The target is a DinB-like domain-containing protein.

Target sequence: MAATDELATLFLEFSRKKLLNQYWPRLRECVAPLTPEQLWWRPNPASNSIGNLLLHLNGNVRQWLVASFNKDEDKRDRPAEFAAKEGAIAAELLAKLSATLDAAAAVLDRLTVAELLAPYEIQGYHVRGLDAVYQVVEHFGLHYGQIAYITKSLTGRDLGFHKELNKSGRAH

Starting nanobody, numbered sequentially along its chain: EVQLQASGGGLVQAGGSLRLSCAASRSISKFISMGWYRQAPGKQRELVASIADFEPPKYPDSVKGRFAISRDNAENTVYLQMNSLKPEDTAVYYCNTEKTTTKEFWGQGTQVTVSS

Predicted structure:
């Protein structure tokens, strides 16, 4: 296997694991117990609710990863993601994001070096396939962090994701 | 479709040990999680152990320190080492996988009976 092919395989495998095996289970644990009031709560009019962030994550993954690499029509309505204020419950938003993540995993499982190097036009940007995958993973992590922070603020719960590291006496 | 085959159950005296195995019909390296559950007659099925990437194994307090879950990706198998068994551990043990965010599979149970 050429070094470029091996690197692409590792990049795609780790990208998949970050989305499905790390961020998704942690995000689900944050969101699943939220009441509709907590789900749509905003600290002020300039800030987004967890509901907004879930719709936004769904739209980003679907546009940048699923639709782009499947050559599907781009149907994203990004303004609607942030205008939403009610209507859905946590289970519905999680089910929507879950289906999108499974579709993304299917794409990541089949992507080639040629597709990673190829040019794409997404959301008005001209990028390589590799940039699109990287952007999705980075963007997901960023908004997962916001969701986790808001969840702790609303519920006061310590989610315990790093307890074993604290037991070892290591910093953070 | 993933088929899970649980084995290793049996009759054991209190204080004894058993090791359960769960063999998957396909690669487990990409599964989100795998776990063991148990159900005693008349009770609800309960989580006993789970293993996933990026998190330490999880156990309920009732088995913590006595049970250990592990996996062997090369053999597509997950194990449950059960030590210091108690009569209260008597149940049918089921293995389970969360393959993707929407797909979950269950194995057939294996009976564990702990005599006093």

All structures here, and every gain or loss in binding, are computed rather than measured.

## Variant 1: Phe31 and Glu55

The nanobody's Phe31 in CDR1 goes to Leu, and Glu55 in CDR2 to Ser. Phe31 hydrogen-bonds through its backbone to the target's Asn21, while Glu55 only grazes the target's Arg26 and Phe161. Engineered into the starting design, the pair is predicted to loosen binding greatly. No reliable complex emerges, and the two effects cannot be separated.

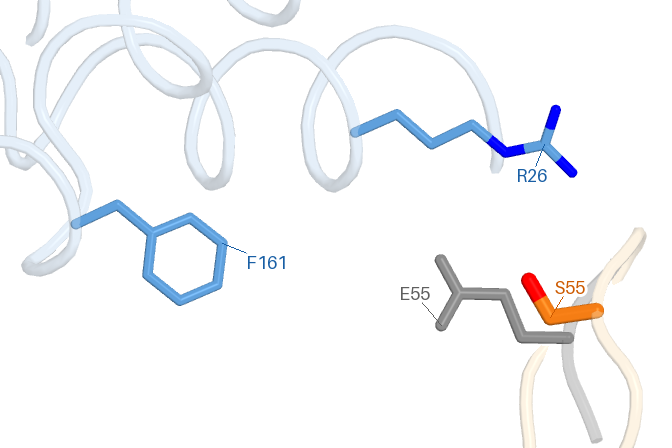
Glu55 to Ser near Arg26 and Phe161, with the old side chain gray, the new one orange and target residues blue. Each close-up shows one of several predicted models, with close polar atoms joined by dashes; the text counts only contacts that most of the models share.

## Variant 2: Ile32, Phe54, Thr100 and Thr102

The replacements are Ile32 to Phe, Phe54 to Ile, Thr100 to Asn and Thr102 to Asp. Ile32 rests against the target's Leu20, Phe54 covers its Phe14, Lys17, Asn21 and Gln22, and both CDR3 threonines hydrogen-bond to its Asp102. Built from the starting design, this variant is predicted to be much the weaker binder. Its placement is uncertain, but putting a carboxylate beside the target's aspartate is one plausible cost.

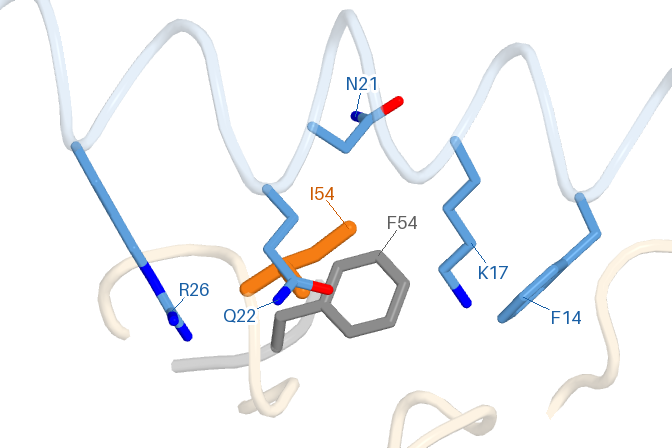
Phe54 to Ile, with the target's Phe14, Lys17, Asn21, Gln22 and Arg26.

## Variant 3: Lys30 and Thr102

Here we change Lys30 to Ser and Thr102 to Asn. Lys30 lies along the target's Arg16, despite their like charges, and forms a salt bridge with its Asp109. Thr102 touches the target's Ser98 and bonds to its Asp102. The change makes predicted binding far weaker, with no dependable docking. Serine cannot supply the salt bridge, though either replacement could be responsible.

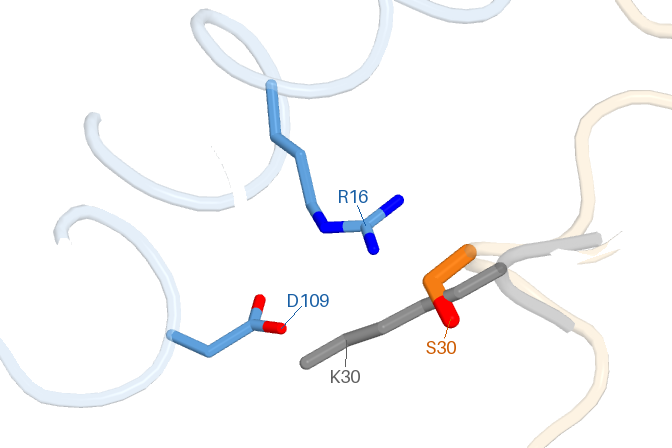
Lys30 to Ser, with the target's Arg16 and Asp109.

## Variant 4: Phe31, Ile32, Glu98 and Thr101

This variant takes Phe31 to Asn, Ile32 to Asn, Glu98 to Trp and Thr101 to Asn. Besides the CDR1 contacts with Asn21 and Leu20, this involves Glu98's salt bridge to the target's Arg28, and Thr101, which nestles among the target's Leu20, Trp24, Ser98 and Asp102. Introduced together, the replacements sharply loosen modelled binding. The complex is poorly defined, perhaps because polar amides replace nonpolar surface just as a charge pair disappears.

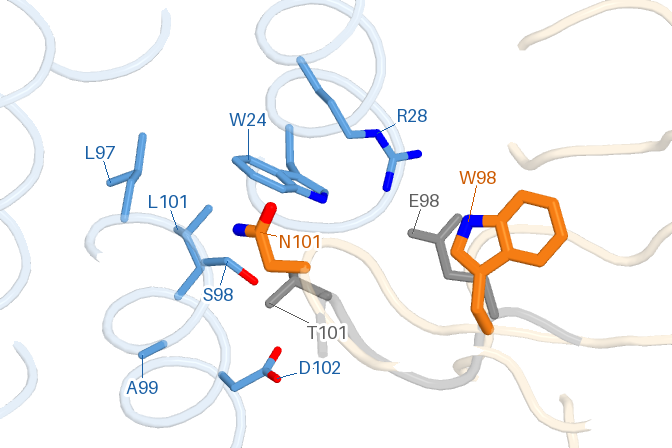
Thr101 to Asn and Glu98 to Trp, overlaid on the earlier pose with the target's Trp24, Arg28, Ser98 and Asp102.

## Variant 5: Thr100

The only replacement is Thr100 to Ser, at a CDR3 residue that hydrogen-bonds to the target's Asp102. Compared with the starting design, the variant is predicted to be the weaker binder. Serine keeps the hydrogen bond, so the contacts do not explain the loss.

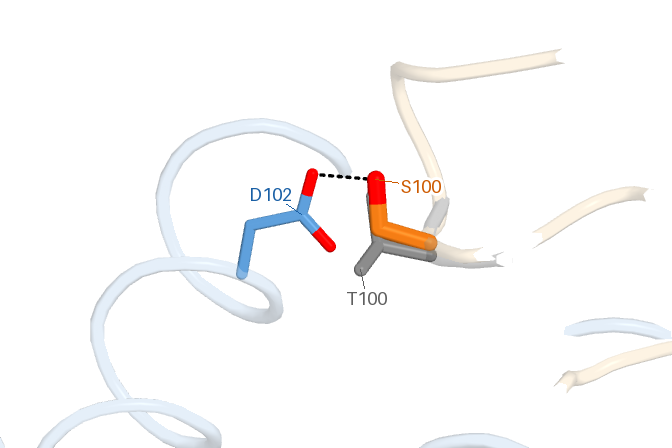
Thr100 to Ser, with the target's Asp102.

## Variant 6: Lys30 and Asp53

Next come Lys30 to Val and Asp53 to Tyr. Lys30 pairs with the target's Asp109, while Asp53 in CDR2 pairs with its Lys17 and hydrogen-bonds to its Asn21. These replacements make computed binding much weaker, and the nanobody finds no convincing position. Both remove a charge that complements the target, a likely reason for the loss.

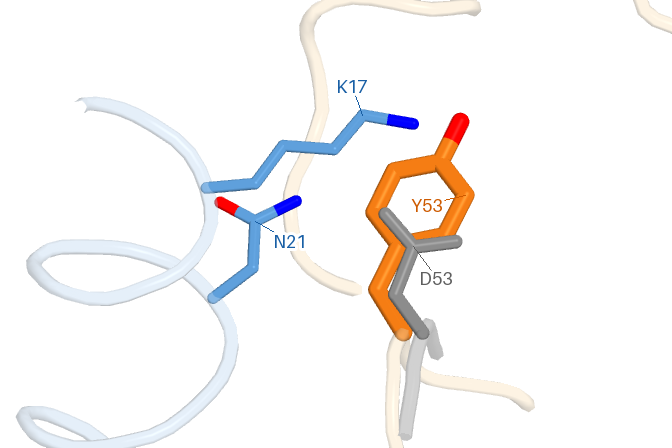
Asp53 to Tyr, overlaid on the earlier pose with the target's Lys17 and Asn21.

## Variant 7: Ser29 and Glu55

The replacements are Ser29 to Leu and Glu55 to Thr. Ser29 just brushes the target's Lys17, as Glu55 does its Arg26 and Phe161. Engineered into the starting design, the pair is expected to loosen binding severely. No trustworthy complex forms. Such light contacts hardly explain this, although an acid near Arg26 may contribute electrostatically.

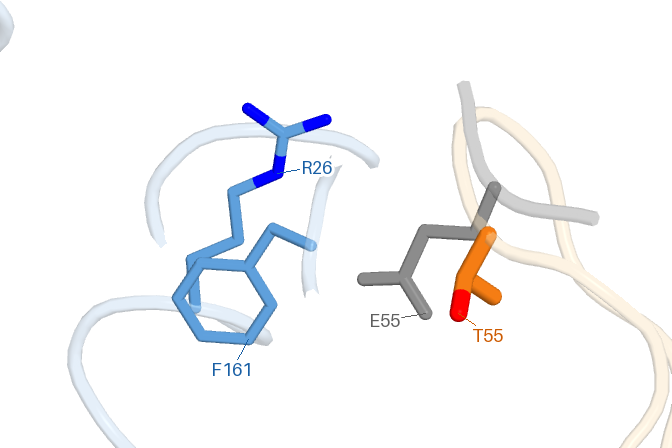
Glu55 to Thr, with the target's Arg26 and Phe161.

## Variant 8: Phe31

Now Phe31 to Thr is made alone. The phenylalanine's only steady contact is its backbone hydrogen bond to the target's Asn21. The resulting variant is predicted to be by far the weaker binder, without a well-defined pose. Threonine has the same backbone groups, so I suspect the ring supports the shape of CDR1. That would also fit the Leu and Asn variants at this position.

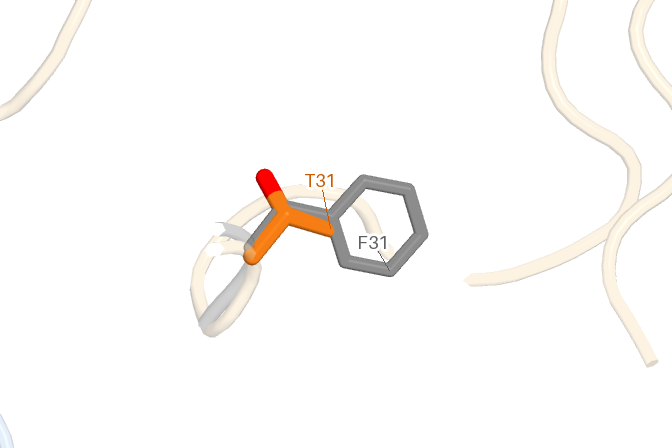
Phe31 to Thr, with no target residue close enough to be drawn.

## Variant 9: Thr101

The replacement is Thr101 to Ala. This CDR3 threonine touches the target's Leu20, Trp24, Ser98 and Asp102, hydrogen-bonding to the last two. The change makes predicted binding stronger, and this becomes the best design so far.

Alanine still sits against Trp24 and Ser98 and keeps the backbone bond to Asp102. The side-chain hydrogen bonds and the Leu20 contact go, as does a contact between the nanobody's Pro56 and the target's Glu164. A small nonpolar group probably fits better beside Trp24. Burying a hydroxyl costs its interactions with water, which new hydrogen bonds do not always repay.

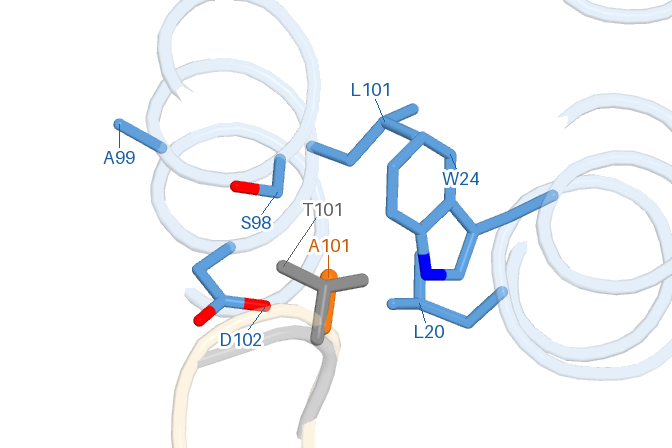
Thr101 to Ala, with the target's Leu20, Trp24, Ser98 and Asp102.

## Variant 10: Lys30, Glu98, Thr100 and Thr102

With Ala101 carried forward, we change Lys30 to Tyr, Glu98 to Tyr, Thr100 to Asn and Thr102 to His. The old residues supply salt bridges to the target's Asp109 and Arg28 and hydrogen bonds to its Asp102. Engineered into the best design so far, the set greatly loosens predicted binding. The docking is unreliable, plausibly because so much polar anchoring changes at once.

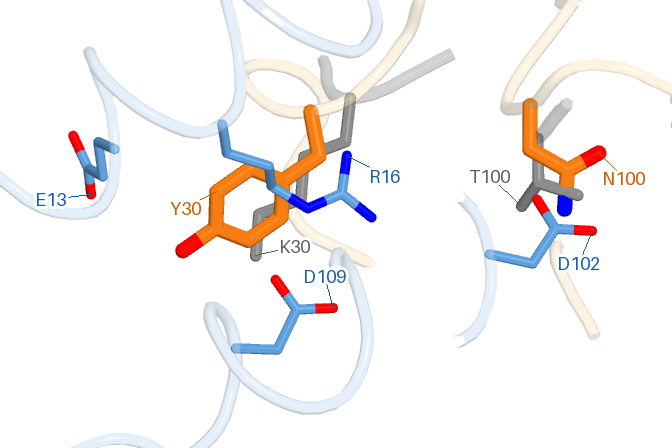
Lys30 to Tyr and Thr100 to Asn, with the target's Glu13, Arg16, Asp102 and Asp109.

## Variant 11: Asp53, Phe54, Glu55 and Ala101

This variant combines Asp53 to Tyr, Phe54 to Leu, Glu55 to Gly and Ala101 to Ser. Asp53 pairs with the target's Lys17 and Glu55 now pairs with its Arg26, while Phe54 covers the surface around its Asn21 and Ala101 meets its Trp24. Built from the Ala101 design, it is modelled as much the weaker binder, with no settled pose. Stripping the acids from CDR2 probably suits this basic patch poorly, and the hydroxyl restored at 101 may add to the cost.

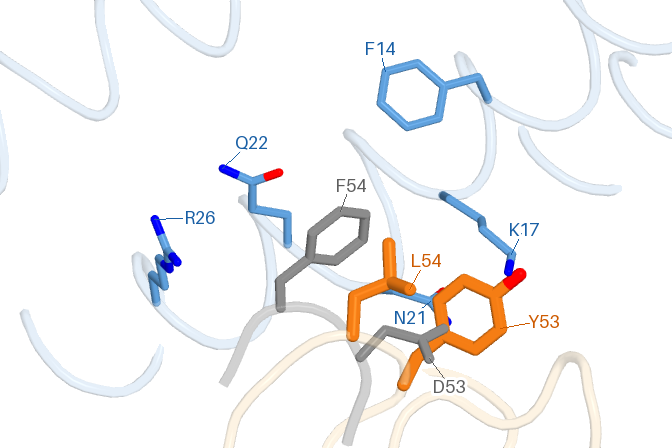
Phe54 to Leu and Asp53 to Tyr, overlaid on the earlier pose with the target's Phe14, Lys17, Asn21 and Arg26.

## Variant 12: Phe54 and Thr102

The replacements are Phe54 to Leu and Thr102 to Val. Phe54 lies across the target's Phe14, Lys17, Asn21 and Gln22, and Thr102 bonds to its Asp102 through both backbone and side chain. The pair makes expected binding far weaker than in the Ala101 design and leaves the pose unresolved. Valine has threonine's shape without its hydroxyl, so a lost hydrogen bond is a reasonable suspect, though Leu54 may contribute.

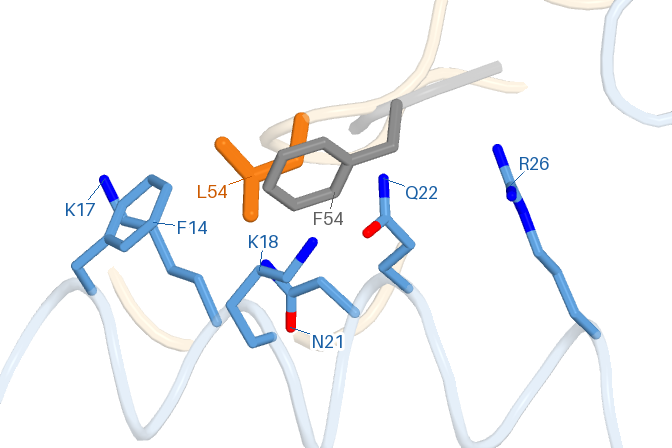
Phe54 to Leu, with the target's Phe14, Lys17, Asn21, Gln22 and Arg26.

## Variant 13: Ala52, Phe54, Tyr59 and Lys99

Here we make Ala52 to Ser, Phe54 to Pro, Tyr59 to Leu and Lys99 to Tyr. Only Phe54 steadily contacts the target, through its ring and a backbone bond to Arg26. Engineered into the Ala101 design, the set is predicted to tighten binding, giving a new best design so far.

Pro54 touches only Lys17, Ser52 grazes Asn21, and Leu59 and Tyr99 make no lasting contact. The nanobody's Lys30 gains a backbone bond to Arg16 and lies against Asp109. Asp53 now bonds to Asn21 through its backbone instead of its side chain, and Phe31 loses its bond there. Proline may stiffen CDR2 in a useful shape, but no single replacement can take the credit.

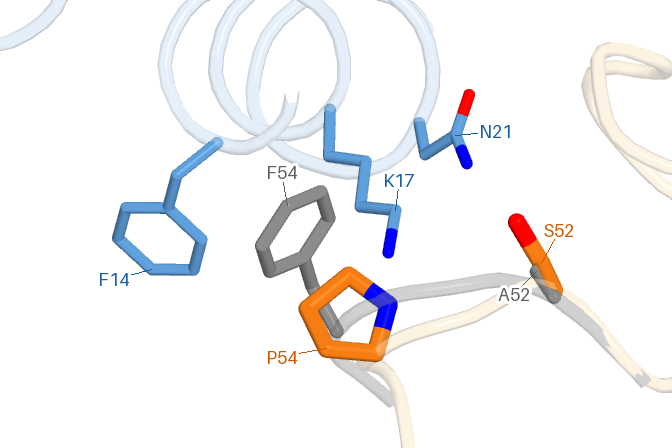
Phe54 to Pro and Ala52 to Ser, with the old binder overlaid on the new pose beside the target's Phe14, Lys17 and Asn21.

## Variant 14: Asp53 and Pro54

With those replacements retained, we change Asp53 to Glu and Pro54 to Gly. Both residues contact the target's Lys17, Asp53 through a salt bridge. Against the best design so far, the variant is predicted to be the weaker binder.

Glu53 keeps the salt bridge and the backbone bond to Asn21, and the nanobody's Lys58 gains a salt bridge to the target's Glu29, but Gly54 loses contact. A more flexible loop could explain the decline, as could the longer acid.

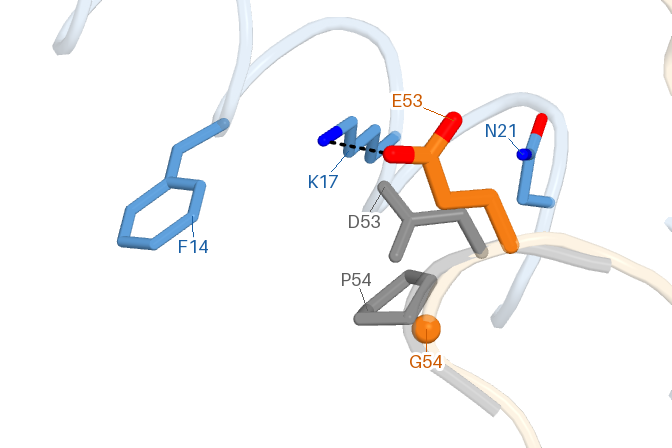
Asp53 to Glu and Pro54 to Gly, with the target's Phe14, Lys17 and Asn21.

## Variant 15: Ser52, Pro56, Glu98 and Thr102

The replacements are Ser52 to Gly, Pro56 to Ser, Glu98 to Val and Thr102 to Asp. Ser52 brushes the target's Asn21, Pro56 has no steady partner, Glu98 pairs with the target's Arg28, and Thr102 meets its Ser98, Ala99 and Asp102. Together they make computed binding much weaker than in the variant 13 design. No credible pose remains. Losing a salt bridge while setting acid against acid is a likely explanation.

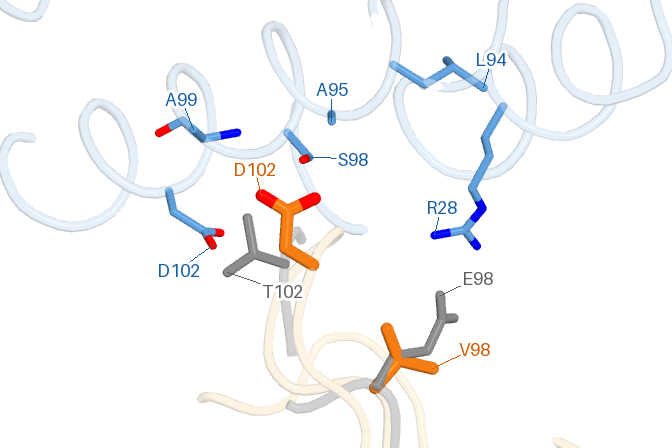
Thr102 to Asp and Glu98 to Val, overlaid on the earlier pose with the target's Arg28, Ser98, Ala99 and Asp102.

## Variant 16: Pro57 and Thr100

This variant pairs Pro57 to Asp with Thr100 to Ser. Pro57 in CDR2 makes no steady contact, and Thr100 hydrogen-bonds to the target's Asp102. Engineered into the variant 13 design, the pair tightens predicted binding and is carried forward.

Ser100 keeps the hydrogen bond. Asp57 does not engage the target, but nearby Glu55 gains a hydrogen bond to the target's Gln22, so CDR2 may have adjusted. Since Ser100 alone lowered predicted binding in the starting design, the gain may come from Asp57 or depend on the replacements made since.

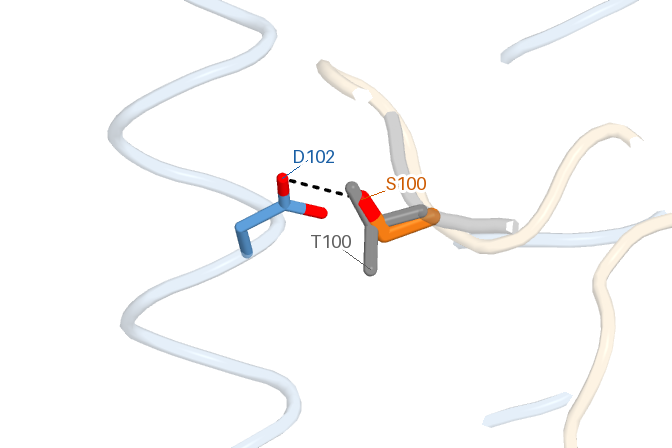
Thr100 to Ser, with the target's Asp102.

## Variant 17: Lys30, Glu98, Ser100 and Thr102

We change Lys30 to Ile, Glu98 to Asp, Ser100 to Tyr and Thr102 to Gln. The old residues engage the target's Arg16, Asp109, Arg28, Ser98 and Asp102. Built from the best design so far, this variant is predicted to be much the weaker binder. The nanobody docks differently: Tyr100 lies against the target's Glu92, and the other new residues have no steady partners. The earlier pose presumably depends on some of the displaced contacts.

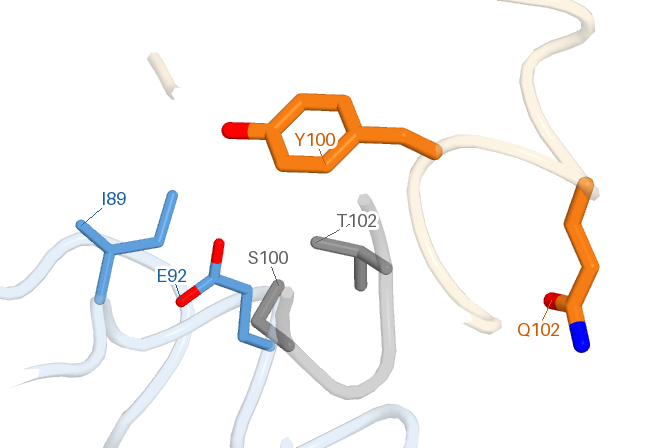
Thr102 to Gln and Ser100 to Tyr, with the old binder overlaid on the new pose beside the target's Ile89 and Glu92.

## What the target wants

The best design overall is variant 16, carrying Ser52, Pro54, Asp57, Leu59, Tyr99, Ser100 and Ala101. Its predicted binding is far stronger than the starting design's, although the modelled interface is only moderately certain.

Final sequence: EVQLQASGGGLVQAGGSLRLSCAASRSISKFISMGWYRQAPGKQRELVASISDPEPDKLPDSVKGRFAISRDNAENTVYLQMNSLKPEDTAVYYCNTEYSATKEFWGQGTQVTVSS

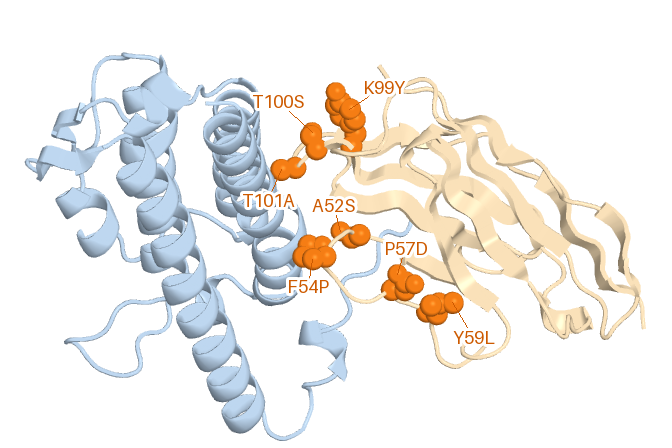
The final complex, with the target pale blue, the binder pale orange and side chains that differ from the start as orange spheres.

The predictions favor complementary charges along a largely helical surface: the nanobody's Lys30 for the target's Asp109, Asp53 for Lys17, Glu55 for Arg26 and Glu98 for Arg28. In CDR3 they favor small hydroxyl-bearing residues at 100 and 102, bonding to the target's Asp102, with a small nonpolar alanine between them against its Trp24. The nanobody's Ile32 covers the target's Leu20, and framework Arg45 bonds to the backbone of the target's His172.

In CDR1 the models favor keeping Phe31, probably for loop shape. Position 54 needs no aromatic ring in the final context, where proline serves. The changes to avoid are removing the paired charges, placing bulky or polar groups at 101, and replacing Thr102, particularly with an acid. Most of these preferences are inferred from combined replacements, and only positions 31, 100 and 101 were changed alone.